# Mutating a minibinder against hydroxyisourate hydrolase

Target, hydroxyisourate hydrolase from Endopterygota: MKISAALILSLSIFSIRYHSTMSSSWERIRLRVETKEGFEPVTNNNVSADGRTISAHILDTTVGQAAANVNITIYRLEGENNWQKLNVETTNQDGRVNQLVPASHYKAGIYKLHFDVKPYHAERGVNSFYPFIEIVVQCEQGQHYHIPLLLNPFGYTTYRGT

Starting minibinder, 67 residues: MSELQREVLKEMKKLAKKIANSPLKKVYFHIMLDKLYYGNGISEEEAQELLEDFKELVEEEKEKQAQ

Here is the predicted structure of the unmutated complex.
């Protein structure tokens, strides 16, 4: 049927044109966010099944990139001025450590993260005001804590990312 | 749509315009991914897909501003 072939071609052209004019990054974002599951308050069990407890992310704001290969040591306060070392992890290529404290060892408490930023800056030939940076946080049971460090040689910002 | 969803959309659109020509664009992509993945009830795959759409929005804004 010659009419069928012409109709099929016309519909294909219309579909491509319609898709192009209706297809925008904003409209895809809008639709994706409008679903209930996309942007509702989350419990910690909506994150990885491995039960991540404390994670960190180092971002170098001087050069606009992640800070890889930075050692992060985590401690927990175990009495008056007694910091027990729990673990040492190194940031990956995205500047992340996904689990500083294994879930089996995690409990509510006061934690200290020690960021060994000196070797990172030294490798880049940068003199930094900070030989290291320590961040002390109070954590509760049943929650995941994400702790970004936005870093430059003379300043830093941290906040609770979750 | 909830008030939270409206605020997220408003902030994403505002941020895309703000960072379109920023030398810190990649830092903001990392921050956005963190907020999407760790702060919301979506999967890592869904967060990454939304981030890729956001990167396209940022590029569209860059071209619009360069016009």
């Amino acid at each position: 049927m010659k009419i069928s072939a012409a109709l099929i071609l016309s519909l294909s052209i219309f579909s491509i044109r319609y898709h192009s004019t209706m297809s925008s990054s904003w409209e895809r974002i809008r639709l994706r966010v409008e679903t209930k599951e996309g942007f509702e308050p989350v419990t910690n069990n909506n994150v990885s099944a491995d039960g991540r407890t404390i994670s960190a992310h180092i971002l170098d704001t001087t050069v606009g990139q992640a800070a890889a290969n930075v050692n992060i040591t985590i401690y927990r306060l175990e009495g008056e001025n007694n910091w027990q070392k729990l673990n040492v992890e190194t940031t990956n290529q995205d500047g992340r450590v996904n689990q500083l404290v294994p879930a089996s060892h995690y409990k509510a408490g006061i934690y200290k993260l020690h960021f060994d930023v000196k070797p990172y800056h030294a490798e880049r030939g940068v003199n930094s005001f900070y030989p290291f940076i320590e961040i002390v946080v109070q954590c509760e049971q049943g929650q995941h804590y994400h702790i970004p460090l936005l870093l430059n040689p003379f300043g830093y910002t941290t906040y609770r990312g979750t | 749509m909830s008030e939270l969803q409206r605020e997220v959309l408003k902030e994403m659109k505002k941020l895309a315009k703000k960072i379109a020509n920023s030398p810190l664009k990649k830092v903001y992509f990392h921050i956005m991914l963190d907020k999407l993945y760790y702060g919301n009830g979506i999967s890592e795959e869904e967060a990454q897909e939304l981030l890729e759409d956001f990167k396209e929005l940022v590029e569209e804004e860059k071209e619009k501003q360069a016009q």

The site had two parts. A target helix bearing W26, R28, I29, R32 and V33, together with the following loop around F39, met the binder's first and third helices. A patch of target strands bearing H57, L59, R96 and H146 met the binder's second helix.

All structures and binding outcomes described here came from a structure prediction model, and none was measured. Each round made one mutation in the parent, the best design up to that point, and compared the two.

## Round 1: G39W

G39W, in the binder's second helix, was predicted to destabilize the complex. The glycine had only grazed the target's V42, and with tryptophan there the binder could not be placed reliably. The largest side chain may not have fitted where there had been none, or the backbone may have needed glycine's flexibility. The starting design remained the parent.

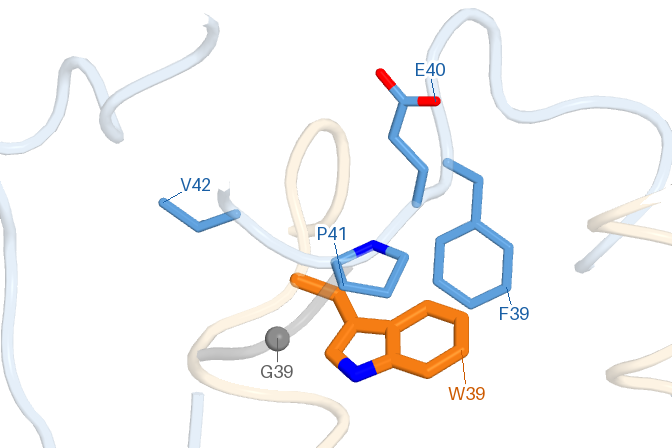
G39W beside target F39, E40, P41 and V42, with the old residue in gray, the new one in orange and the target's residues in blue. These views use one predicted model apiece and draw its polar contacts as dashes; some don't hold up in repeat predictions, and the text doesn't count them.

## Round 2: L33Y

With L33Y, also in the second helix, computed binding went up sharply. Leucine had rested against the target's R96, and tyrosine kept that partner. An aromatic ring offers arginine's flat, charged group a broader and more attractive surface, which may explain the gain.

Elsewhere, binder Q5 gained a hydrogen bond to the backbone of target K36, and the backbones of binder G41 and target E40 formed another, while binder L36 lost touch with target F39. The L33Y variant became the parent.

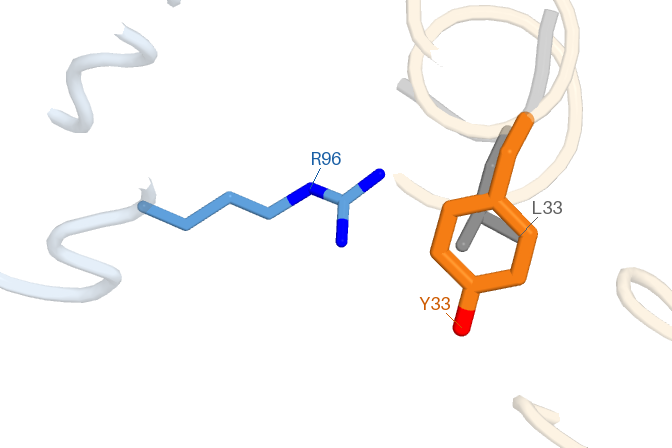
L33Y beside the target's R96.

## Round 3: Y33Q

Changing the same position again, Y33Q was predicted to destabilize the complex severely. Tyrosine had lain against target R96, whereas the glutamine variant had no dependable binding arrangement. Glutamine can form hydrogen bonds but lacks a ring and has little nonpolar surface, which suggests that packing mattered here. Tyrosine was kept.

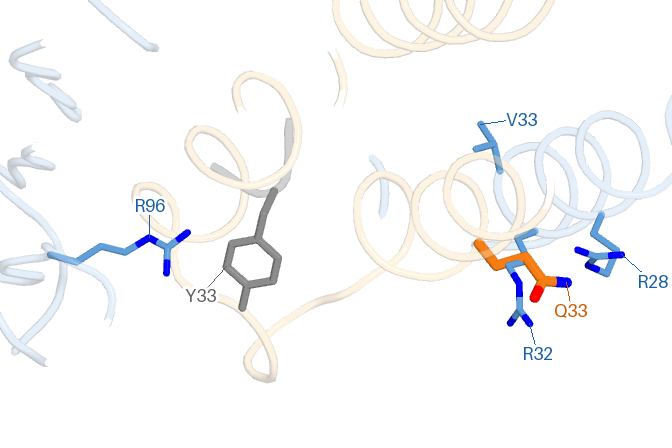
Y33Q overlaid on the parent's pose, with target R28, R32, V33 and R96.

## Round 4: K13S

Computed binding went down steeply with K13S in the first helix. The lysine had leaned on the target's W26, and the serine variant could not be docked with any certainty. Lysine's long hydrocarbon stem and terminal charge both suit a tryptophan ring, and serine was probably too short to reach it.

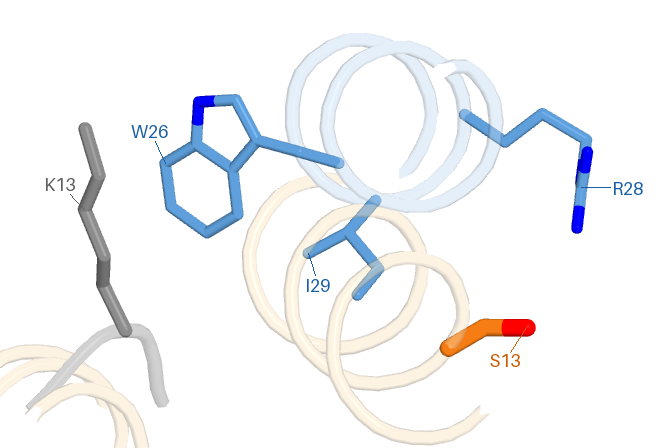
K13S overlaid on the parent's pose, near target W26, R28 and I29.

## Round 5: Y38E

Y38E, in the second helix, sent computed binding down. Tyrosine had sat against target R52, H144 and H146 while hydrogen bonding to N98. Glutamate still touched target H146, and it formed a salt bridge with R52 and hydrogen bonds with S55 and H144.

These new interactions apparently did not make up for the ring and its bond to target N98. A charged group must shed water to enter an interface, and that cost can outweigh the bonds it makes.

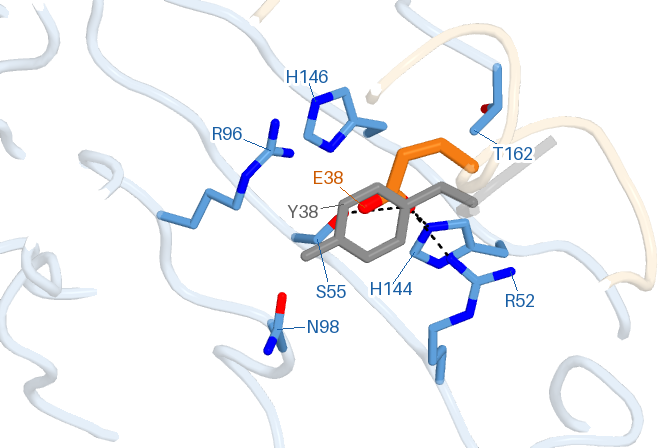
Y38E among target R52, S55, N98, H144 and H146.

## Round 6: D53Y

In the third helix, D53Y was predicted to destabilize the complex greatly. The aspartate had formed salt bridges with target R28 and R32 and made close contact with R28 and I29. The tyrosine variant had no trustworthy placement. Removing the negative charge beside two arginines was a likely cause, and the added bulk may have contributed.

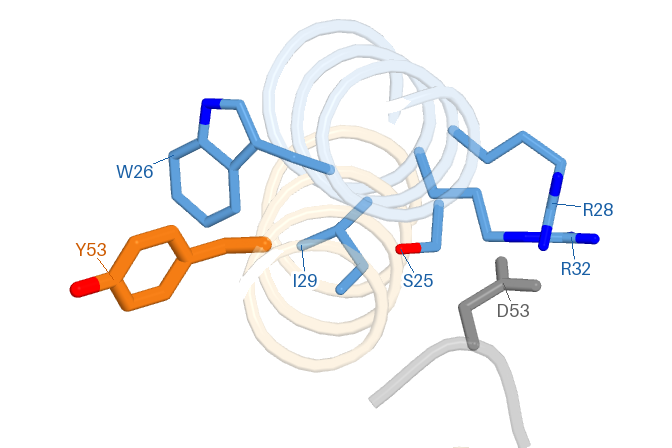
D53Y overlaid on the parent's pose, with target S25, W26, R28, I29 and R32.

## Round 7: Q5V

Computed binding went down when Q5V was made in the first helix. Glutamine had hydrogen bonded to the backbone of target V33 and K36 and packed against V33 and F39. Valine held no consistent contact, plausibly because its short side chain cannot form hydrogen bonds.

Other contacts went too: binder L4 with target E40, binder V8 with target F39, and a backbone hydrogen bond between binder G41 and target G38.

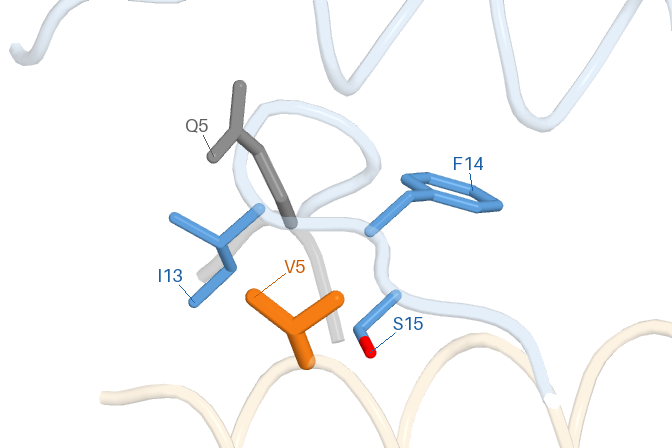
Q5V with the parent overlaid on the variant's pose, near target I13, F14 and S15.

## Round 8: D53H

D53H, in the third helix, was predicted to destabilize the complex. Where aspartate had paired with target R28 and R32, histidine found no lasting partner, and the binder sat differently on the target. Histidine is mostly neutral, so this result and D53Y both point to a need for negative charge, although both mutations also added a ring.

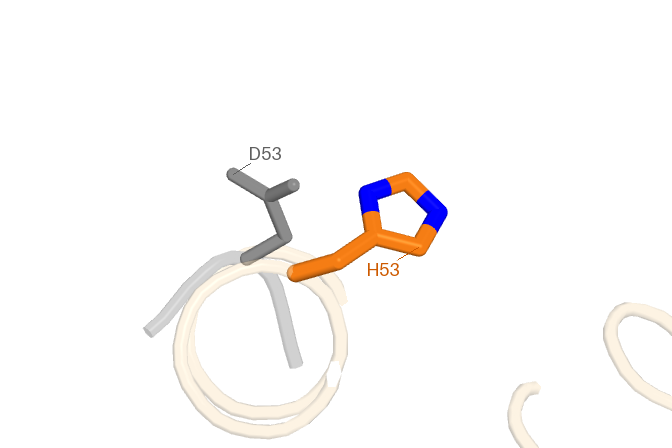
D53H with the parent overlaid on the variant's pose and no target residue close enough to draw.

## Round 9: Y38W

With Y38W in the second helix, computed binding went far down. The parent's tyrosine had fitted against target R52, H144 and H146, but the tryptophan variant gave no reliable complex. Its larger ring system may have crowded the site, and it lacks the hydroxyl suited to bonding with target N98. Taken with Y38E, this suggests that both tyrosine's shape and its polar tip counted.

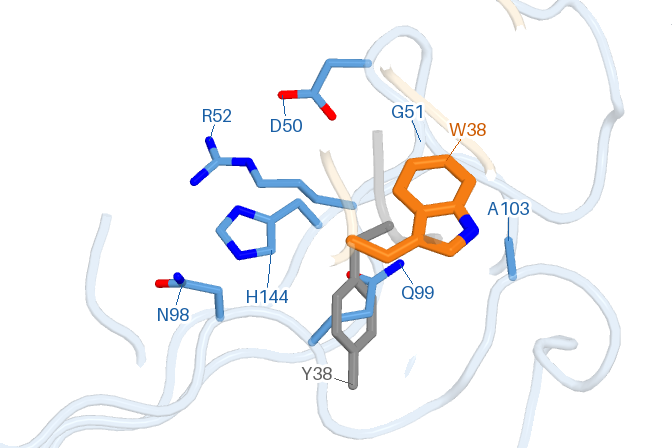
Y38W with target residues including R52, N98, Q99 and H144.

## Round 10: L9S

The first-helix mutation L9S was predicted to destabilize the complex strongly. Leucine had nestled among target W26, I29, R30 and V33. Serine still touched target W26 and V33 and hydrogen bonded to E34, but no longer reached I29 or R30.

Contacts along the target's loop shifted as well. Binder Q5 and G39 gained hydrogen bonds to the backbone of target F39 and V42, respectively, and binder N40 met target P41. Meanwhile, binder L4, G41 and E46 lost their respective contacts with target E40, G38 and K36. The new bonds seem to have been a poor trade for leucine's cover of a hydrophobic patch.

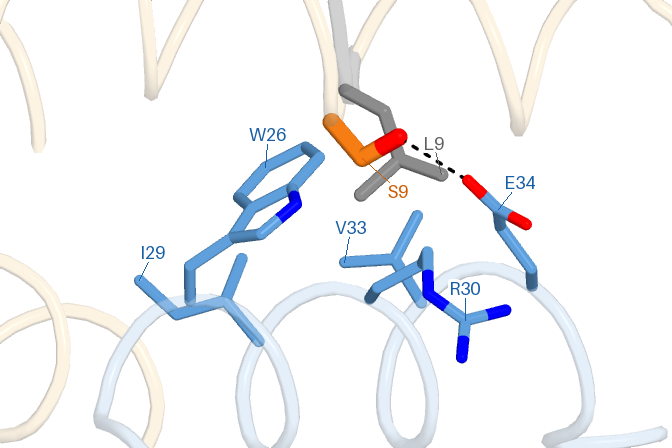
L9S beside target W26, I29, R30, V33 and E34.

## Round 11: Y37N

Y37N, in the second helix, drove computed binding down sharply. Tyrosine had packed against target R52, and the two residues had also shared a hydrogen bond involving the backbone. With asparagine, the binder's position was uncertain. The small amide probably could not replace the broad surface that the ring offered the arginine.

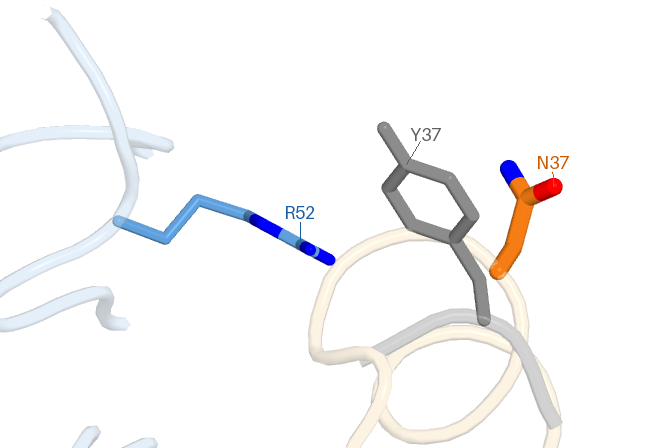
Y37N overlaid on the parent's pose, beside target R52.

## Round 12: Y33E

Y33E, in the same helix, was predicted to destabilize the complex by a wide margin. Tyrosine's partner had been target R96, so a salt bridge might have seemed possible, yet no dependable arrangement emerged. Across leucine, tyrosine, glutamine and glutamate, the simplest reading is that this position favored a packing surface, preferably aromatic, over a complementary charge.

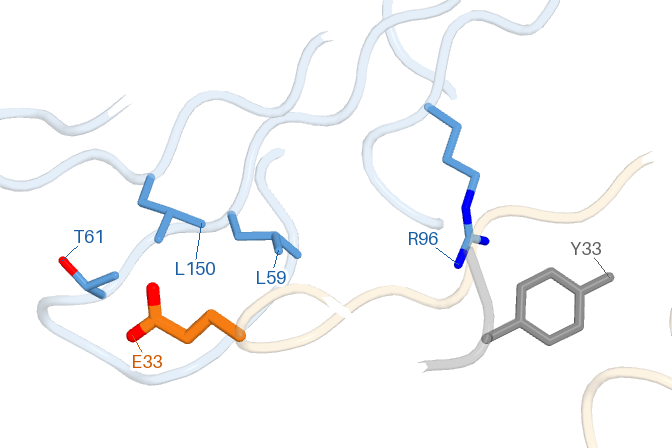
Y33E overlaid on the parent's pose, with target L59, T61, R96 and L150.

## Round 13: L4K

After L4K, near the start of the first helix, computed binding went down heavily. Leucine had lain along the target loop at F39, E40 and P41, and the lysine variant could not be positioned with confidence. Despite the acidic residue between them, the phenylalanine and proline rings probably made this spot better suited to a nonpolar side chain.

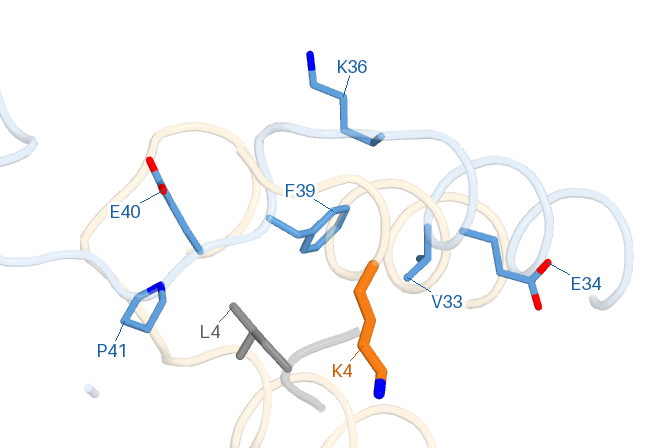
L4K overlaid on the parent's pose, with target residues including F39, E40 and P41.

## Round 14: D34E

In the second helix, D34E was predicted to destabilize the complex severely. Aspartate had fitted against target H57 and H146, hydrogen bonding to both, and formed a salt bridge with R96. The glutamate variant had no well-defined placement. Because glutamate keeps the charge and adds only a methylene group, this polar network probably depended on side-chain length.

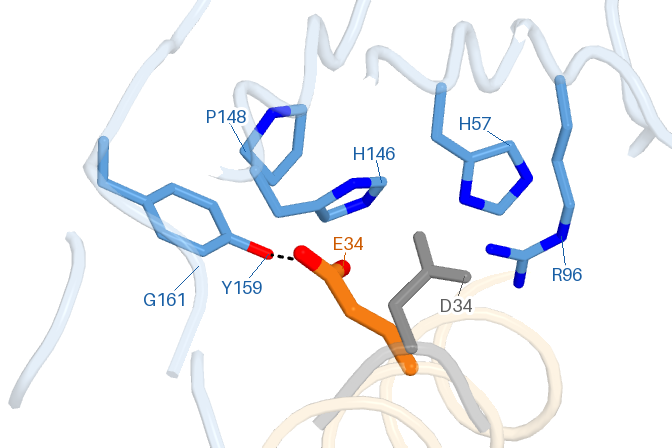
D34E with target residues including H57, R96, H146 and Y159.

## Round 15: Q5E

Computed binding went down steeply with Q5E in the first helix. Glutamine had bonded to the backbone of target V33 and K36, whereas glutamate kept no regular contact and the binder took a different position. The two side chains are nearly the same shape, but only glutamine's amide can donate hydrogen bonds to backbone carbonyls. Loss of that donor would account for Q5V as well.

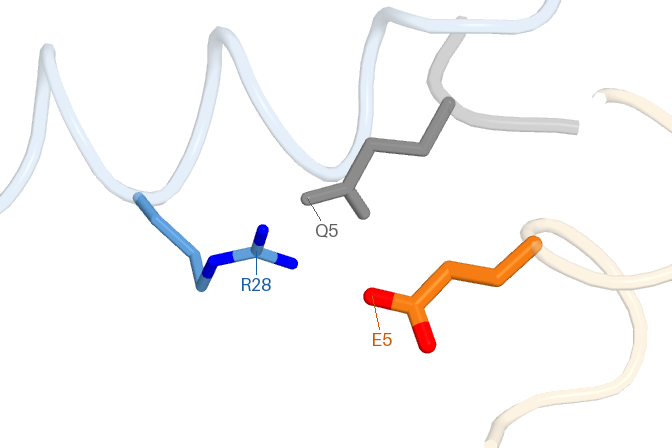
Q5E with the parent overlaid on the variant's pose, near target R28.

## Round 16: H30Q

H30Q, in the second helix, was predicted to destabilize the complex. Histidine had touched target H57, L59 and A66. Glutamine kept the first two and added a hydrogen bond to target R96, while binder Q5 lost its bond to the backbone of target K36. The flat ring may have filled this surface better than a flexible amide, though the distant loss could also have contributed.

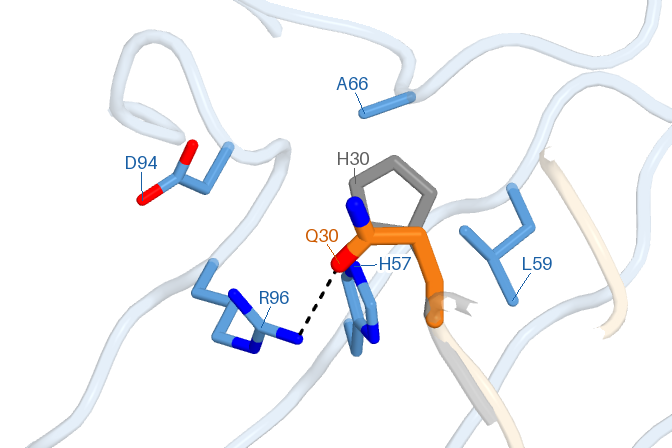
H30Q among target H57, L59, A66, D94 and R96.

## Round 17: I42F

With I42F, in the loop between the second and third helices, computed binding went up. Isoleucine had touched only target F39, while phenylalanine reached V33 and K36 as well. The larger ring probably filled more of the space where the target's helix runs into its loop.

Binder Q5 moved a hydrogen bond from the backbone of target K36 to that of E34. The backbone of binder G41 bonded to target K36 in place of G38, and binder Y38 lost contact with target R52. I42F was carried forward.

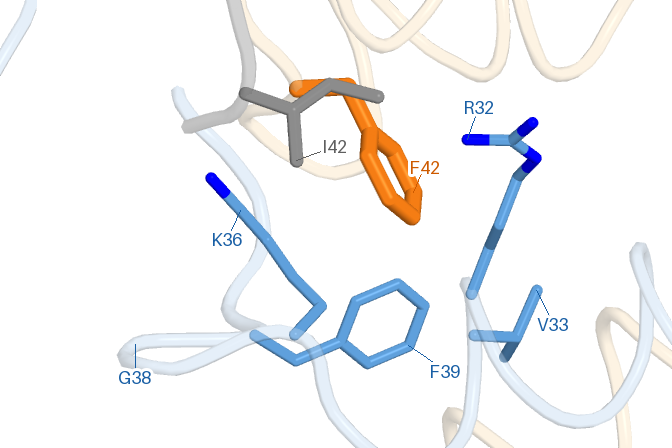
I42F beside target R32, V33, K36, G38 and F39.

## The resulting design: L33Y/I42F

The best design was L33Y/I42F, with computed binding far above that of the start and a confidently predicted interface.

Its sequence: MSELQREVLKEMKKLAKKIANSPLKKVYFHIMYDKLYYGNGFSEEEAQELLEDFKELVEEEKEKQAQ

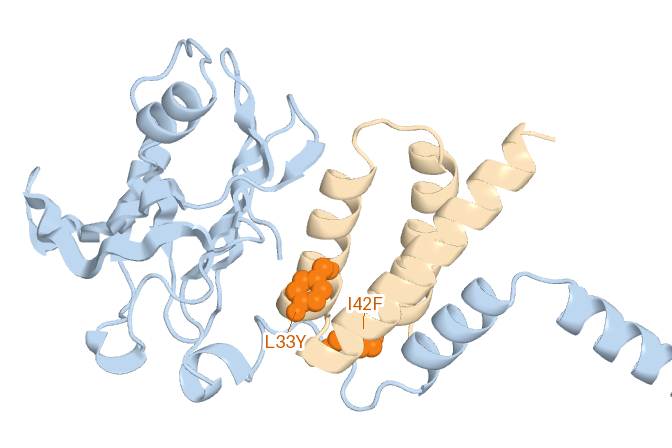
The whole complex, with the target in pale blue, the binder in pale orange and the binder's Y33 and F42 side chains as orange spheres.

## What this target wants from a binder

Along the target's helix and loop, the predictions favored substantial nonpolar surfaces: binder L9 against target W26, I29 and V33, binder L4 against target F39 and P41, and binder F42 against target V33, K36 and F39. Around these, they favored a long side chain at binder K13 for target W26, an amide at binder Q5 for the target's backbone, and a negative charge at binder D53 for target R28 and R32.

On and beside the strands, they favored rings around a short acid. Binder Y33 and Y37 lay against target R96 and R52, respectively, binder Y38 joined target N98, H144 and H146, and binder H30 covered target H57, L59 and A66. Among them, binder D34 linked target H57, H146 and R96.

The predictions disfavored trading these packing residues for small or charged ones, putting rings at binder position 53, and placing tryptophan at binder position 38 or 39. Even D34E and Q5E, conservative on paper, lowered computed binding greatly, which suggests that polar contacts with this target need a close match in both reach and hydrogen-bonding ability.